The target is ribosomal RNA large subunit methyltransferase H from Peptococcaceae, an enzyme that methylates ribosomal RNA.

Target sequence: MFEIKIIAAGKIRERYLQEGAAAYRQRLRAHARVDIVEVADEPCPQRLSEAEEENVRTREGKRLLGRVSGDDFVVLLDIEGREMDSSGFAHLLEELAERGKTRLVFIIGGSLGVADRVRRRADFRWSFSRLTFPHQLMRLALLEQLNRILVR

The starting binder is a helical minibinder of 70 residues: MTKEELYKKLRKYFGPHSIIKDFLAMFASDLILEGLLTEEQAIKVAKIAAKEGEEKAFEYLDKVVAEAQR

Here is the predicted structure of the unmutated complex.
């Protein structure tokens, strides 16, 4: 059985999204141990300089990585990562289980993305889309993928 | 109509598979069954996703569903 931690910057604000996430998580309970950890995101004024954006990414990155252990297999959801469908992800999980790597961490960054140190920590970078997608929905999309693969 | 039947119906409007489009079809099906979204609105989400992209599709979905819950 996998032990899964989802570490996300920021909160889900809308009720329908909160309820959707809760429903997906509930269906997973018989199939995996899933823990969702929200870390504080940084305030984002309307316009940030490049330096201010990098400061945000750095502070958020420290919070994200602070919840990761050295023994975790870390998957970063990253627009520039490897494109992989549900079958590919299922195959990855099978390989990890065969290697005894059952402690998984998924990282979802904030609206500005992540600092490079987060990308360097990741053992695998997975792209859901080459286009920007709302970070609140990334969490739901990840939970739905876990449902497709684990709740059969 | 079951969730599976709704998903299969909606999925056709999204076009080629992607993780995000498959998720949106599934999530919209759940929202229809909960009474938070109409089938017509879900088809519009799919058409926007195919024509304008997934971010625009979410903007429409969020507007409609969040307003219905307020």
């Amino acid at each position: 059985m996998f032990e899964i931690k989802i570490i996300a910057a920021g909160k889900i604000r809308e009720r329908y999204l909160q309820e959707g996430a809760a429903a997906y998580r509930q269906r997973l309970r018989a199939h995996a141990r899933v823990d969702i950890v929200e870390v504080a995101d940084e305030p984002c004024p309307q316009r940030l300089s490049e330096a201010e954006e990098e400061n945000v990414r750095t502070r958020e990155g420290k919070r994200l990585l602070g919840r990761v252990s050295g023994d975790d297999f870390v998957v970063l959801l990253d627009i520039e990562g490897r494109e992989m469908d549900s079958s590919g992800f299922a195959h990855l999980l099978e390989e990890l289980a065969e290697r005894g790597k059952t402690r998984l961490v998924f990282i979802i960054g904030g609206s500005l993305g992540v600092a490079d140190r987060v990308r360097r920590r990741a053992d695998f970078r997975w792209s859901f889309s080459r286009l920007t997608f709302p970070h609140q929905l990334m969490r739901l999309a990840l939970l739905e993928q876990l449902n497709r693969i684990l709740v059969r | 109509m079951t969730k599976e039947e709704l998903y299969k119906k909606l999925r056709k409007y999204f076009g080629p598979h992607s993780i995000i489009k498959d998720f949106l079809a599934m999530f919209a099906s759940d929202l229809i069954l909960e009474g938070l979204l109409t089938e017509e609105q879900a088809i519009k989400v799919a058409k926007i996703a195919a024509k304008e992209g997934e971010e625009k599709a979410f903007e429409y979905l969020d507007k409609v569903v969040a307003e219905a819950q307020r």

The target's site includes a helical stretch around Tyr16 and Leu17, a loop carrying Phe128, Phe133 and Pro134, and the helix from Gln136 to Arg148. The binder meets it mainly with helices 2 and 4. All structures and outcomes here are computed predictions, with no experiment behind them. Each variant is compared with the current lead, initially the starting binder.

Q: What happens when the binder takes Lys3→Pro, Phe27→Met and Phe58→Leu together?

A: The variant underperforms badly in silico and cannot be placed reliably. Phe27 had touched target Tyr16, Leu17 and Leu140, while Phe58 had touched Leu17, Pro134 and Leu137. Losing both rings could outweigh removing Lys3's positive charge near target Arg27, and proline may disturb helix 1.

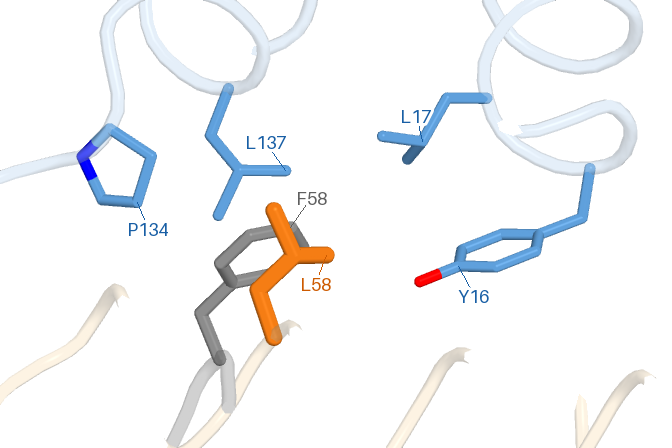
Phe58→Leu near Tyr16, Leu17, Pro134 and Leu137, with the old side chain gray, the new one orange and target residues blue. Here and below, any dashes link polar atoms that lie close in one sampled model; some don't hold up in repeat predictions, and the text doesn't count them.

Q: How does Phe23→Glu in helix 2 fare?

A: It is strongly disfavored by the calculation, which finds no dependable binding position. Phe23 lies against target Leu137, Leu140, Ala141 and Glu144. Glutamate would bring negative charge to a largely nonpolar patch beside another acid.

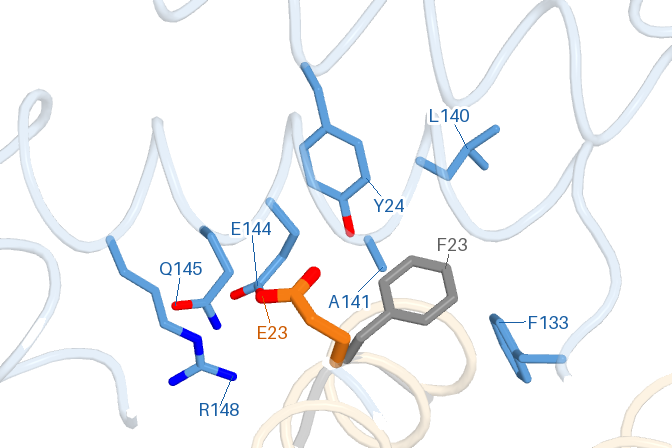
Phe23→Glu overlaid on the earlier pose, near target Leu140, Ala141 and Glu144.

Q: What about Ile20→Met, Asp62→Asn and Val65→Ile?

A: Predicted binding is improved, and this becomes the current lead. Ile20 touched target Phe128 and Phe133. The longer Met20 also reaches Ser129, Leu137, Met138 and Ala141, and forms a backbone hydrogen bond with Phe128. In helix 4, Asn62 keeps the hydrogen bond to target Tyr16 while removing a negative charge near Glu14. Ile65 touches Tyr16, as valine did. Fuller packing and less repulsion may both help, but their shares cannot be separated.

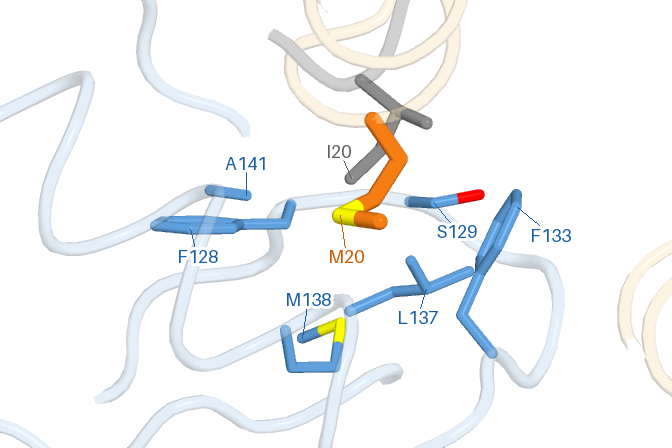
Ile20→Met among target Phe128, Phe133, Leu137, Met138 and Ala141.

Q: What follows from Met20→Trp, Phe27→Val and Gln69→Phe?

A: The combination falls far behind in the prediction, with no credible pose. Tryptophan may be too bulky for Met20's niche, and valine too short to replace Phe27 against target Tyr16, Leu17 and Leu140. Gln69 had only grazed Tyr16 and Glu19.

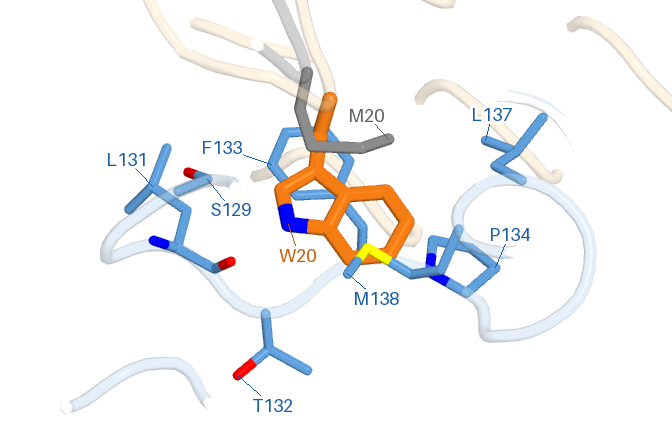
Met20→Trp overlaid on the earlier pose, near target Phe133, Leu137 and Met138.

Q: How do Ile19→Val, Leu24→Gln and Phe58→Trp compare?

A: Together they are predicted to be tolerated, with no clear gain, so the lead stays. Val19 keeps the backbone hydrogen bond to target Phe128 but loses Trp126, and Gln24 still touches Phe133. Trp58 retains phenylalanine's neighbors and adds a hydrogen bond to Tyr16. Small gains and losses may cancel.

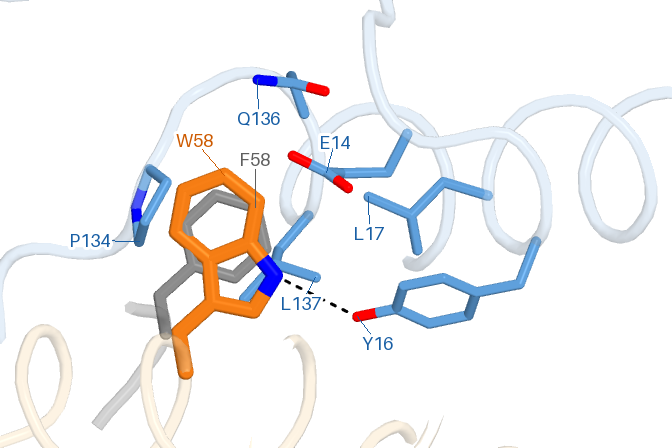
Phe58→Trp beside target Tyr16, Leu17, Pro134 and Leu137.

Q: What does Phe27→Ile do alone?

A: Predicted binding is sharply reduced. The ring rested against target Tyr16, Leu17 and Leu140, whereas isoleucine merely brushes the first two. Being hydrophobic is apparently insufficient without the ring's reach.

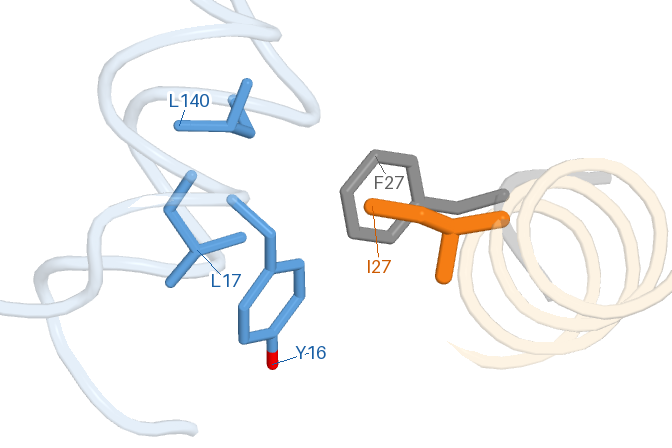
Phe27→Ile facing target Tyr16, Leu17 and Leu140.

Q: And Phe23→Ile?

A: This is predicted to be very damaging, and the binder's placement becomes uncertain. In the current lead, Phe23 contacts target Tyr24, Leu140, Ala141 and Glu144. Isoleucine adds no charge, which suggests that size and flatness matter here too.

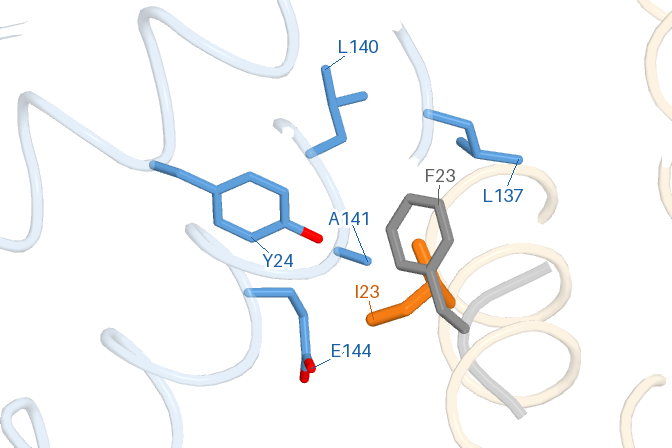
Phe23→Ile near target Tyr24, Leu140, Ala141 and Glu144.

Q: What is the effect of Glu55→Tyr in helix 4?

A: The variant underperforms in silico. Glutamate only skimmed target Pro134, while tyrosine lies against both Phe133 and Pro134. Elsewhere, binder Ile19 gains target Asp85, Phe23 regains Leu137, and Phe58 loses Gln136. These contacts do not readily explain the decline.

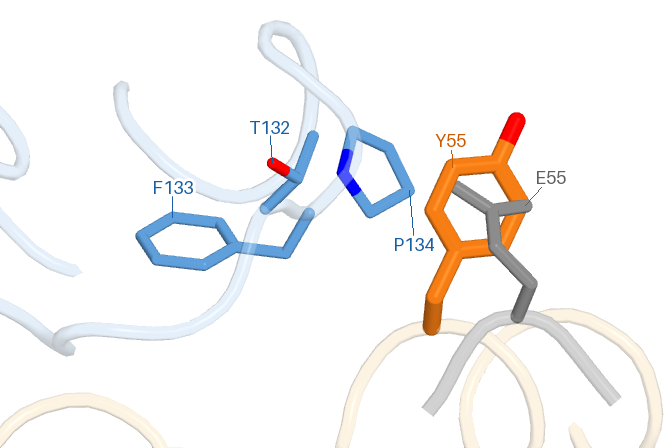
Glu55→Tyr by target Phe133 and Pro134, with the old binder overlaid on the new pose.

Q: Where do Ile19→Tyr, Lys21→Trp and Phe58→Met leave the design?

A: It comes out far behind in the prediction. Tyr19 hydrogen-bonds to target Glu144 and the Ala141 backbone, but gives up Trp126 and the backbone bond with Phe128. Trp21 leans on Phe133, which lysine hardly reached. Met58 keeps Pro134 and Leu137 but loses Leu17 and Gln136. The new contacts seemingly cannot offset the losses.

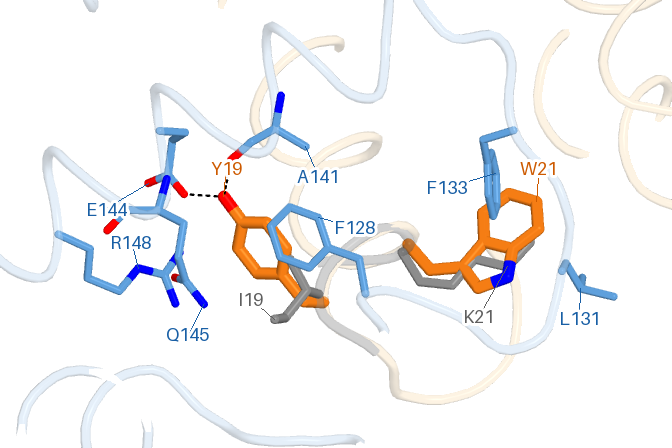
Ile19→Tyr and Lys21→Trp near target Phe128, Phe133, Ala141 and Glu144.

Q: What results from Phe23→Lys, Phe58→Asn and Asn62→Lys?

A: The calculation heavily disfavors them and yields no trustworthy complex. Lysines might in principle pair with target Glu144 and Glu14. However, two rings that covered nonpolar surface become polar residues, a likely cost, and the asparagine that bonded to Tyr16 is gone.

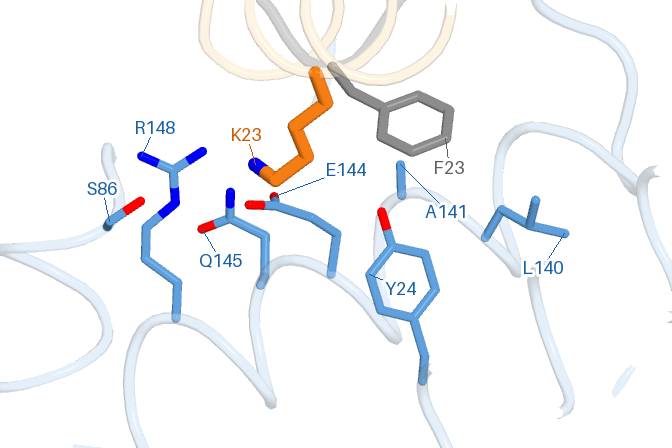
Phe23→Lys overlaid on the earlier pose, near target Tyr24, Leu140 and Glu144.

Q: How do Met20→Tyr, Lys21→Val and Glu54→Ala perform?

A: Predicted binding is reduced. Tyr20 keeps the backbone bond to target Phe128 but loses Ser129, Met138 and Ala141, perhaps because a rigid ring fits less well than flexible methionine. Val21 has no lasting target contact, and Ala54 still touches Phe133. No single mutation can be blamed.

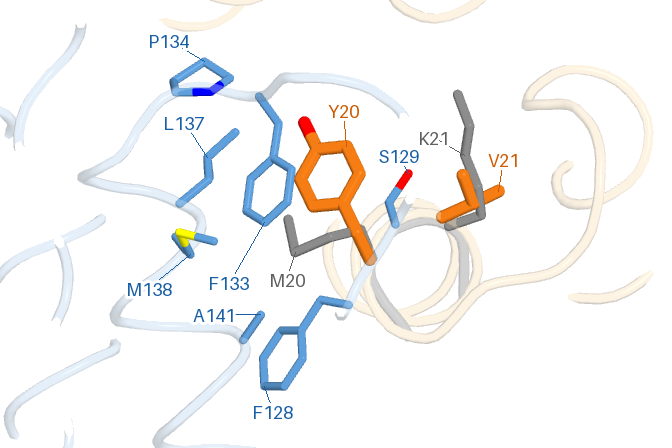
Met20→Tyr and Lys21→Val near target Phe128, Phe133, Leu137 and Met138.

Q: What does Glu54→Tyr bring?

A: It outperforms the current lead in silico and replaces it. Both side chains touch target Phe133, but an aromatic ring plausibly suits that neighbor better than a charged group does. Binder Ser18 also gains contact with target Ser129, while Phe27 loses Leu140.

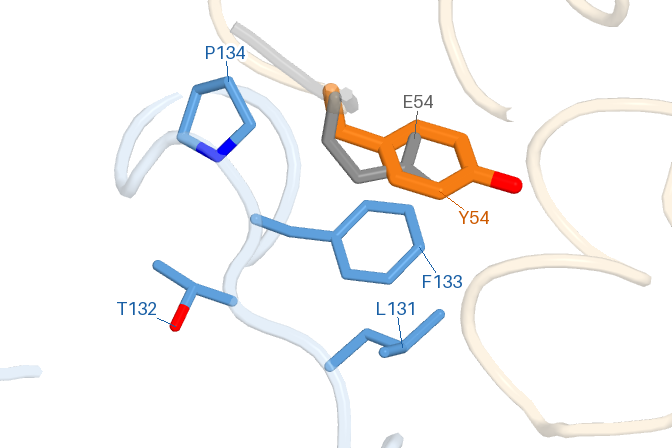
Glu54→Tyr beside target Phe133 and Pro134.

Q: How does Phe23→Tyr compare?

A: It is strongly disfavored by the calculation, and no pose is convincing. Only a hydroxyl is added, so the space bounded by target Tyr24, Leu140, Ala141 and Glu144 may lack room or a hydrogen-bonding partner for it.

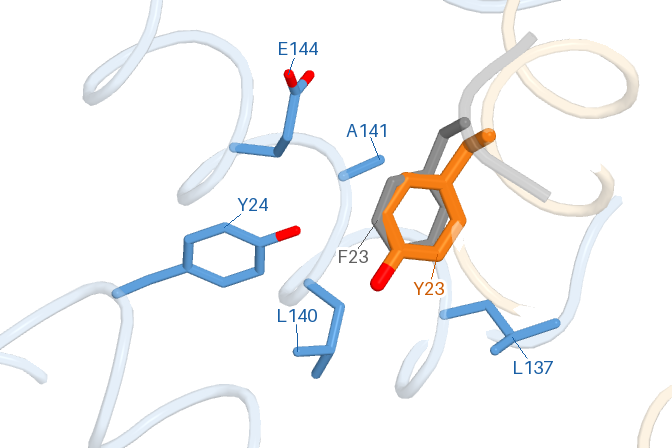
Phe23→Tyr overlaid on the earlier pose, near target Tyr24, Leu140, Ala141 and Glu144.

Q: What about Met26→Trp in helix 2?

A: Predicted binding is essentially unchanged, and the lead keeps methionine. Either side chain rests against target Glu144, and the larger ring finds no additional partner.

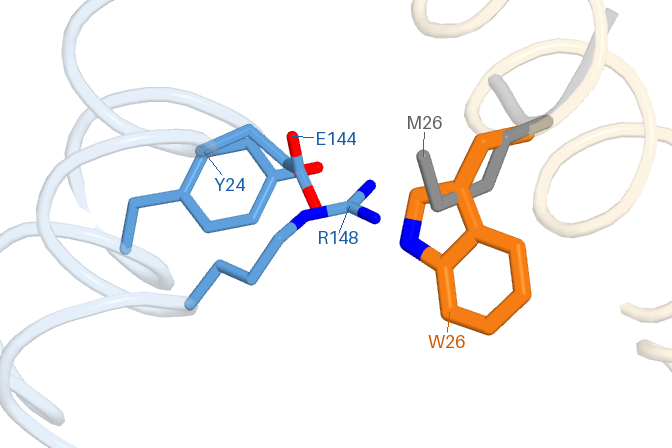
Met26→Trp near target Tyr24, Glu144 and Arg148.

Q: What happens with Phe23→Gln?

A: The variant underperforms by a wide margin in silico. Glutamine still touches target Ala141 and adds a hydrogen bond to Glu144, but loses Tyr24 and Leu140. One polar bond apparently cannot replace the ring's nonpolar contact.

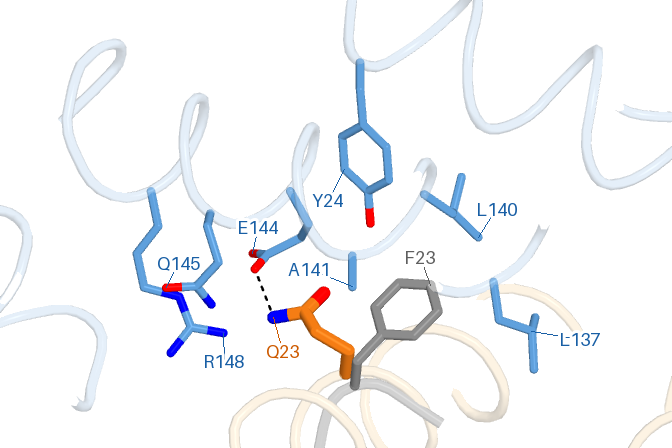
Phe23→Gln among target Tyr24, Leu140, Ala141 and Glu144.

Q: How does Leu61→Ile in helix 4 fare?

A: It is predicted to be severely damaging. Both isomers touch target Tyr16, yet binder residues 19 and 20 lose their backbone bonds to Phe128, Ser18 leaves Ser129, and Lys3 approaches the like-charged target Arg27. Branching closer to the backbone may alter helix packing and shift the binder.

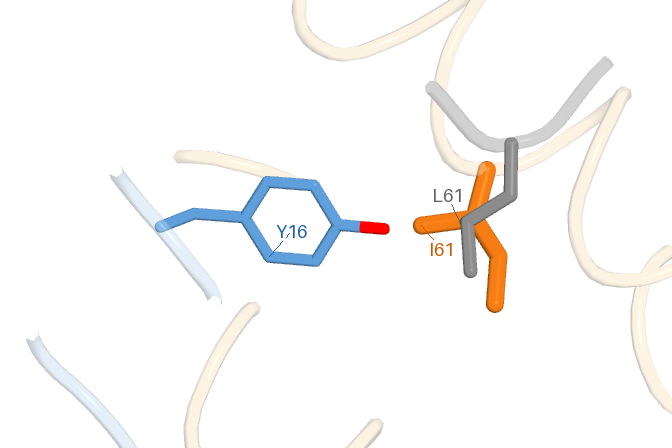
Leu61→Ile beside target Tyr16.

The best design overall carries Ile20→Met, Glu54→Tyr, Asp62→Asn and Val65→Ile. It comes out far ahead of the starting binder in the prediction, with a confidently modelled interface.

Final sequence: MTKEELYKKLRKYFGPHSIMKDFLAMFASDLILEGLLTEEQAIKVAKIAAKEGYEKAFEYLNKVIAEAQR

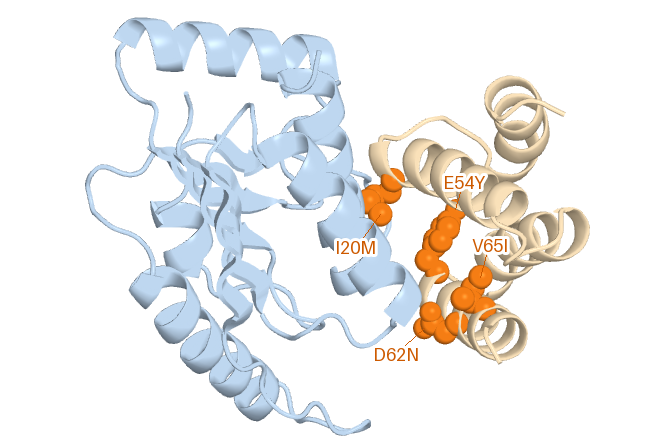
The final complex, with the target pale blue, the binder pale orange and side chains that differ from the start as orange spheres.

For this target, the predictions favor a hydrophobic interface with closely fitted shapes. Binder position 23 needs phenylalanine against target Tyr24, Leu140 and Ala141, since every replacement tried is heavily disfavored. Phe27 and Leu61 are preferred beside target Tyr16, and Tyr54 beside Phe133. Position 58 appears to want an aromatic ring over Leu17, Pro134 and Leu137, although its evidence comes only from combined mutations.

With the same caveat, the predictions favor flexible methionine at 20, isoleucine or valine at 19, and neutral asparagine at 62, near target Glu14 and bonded to Tyr16. Both improved designs hold Met20's backbone hydrogen bond to target Phe128, while position 26 tolerates extra bulk. The calculations argue against polar groups at 23, isoleucine at 23, 27 or 61, tyrosine at 55, and probably large rings at 20.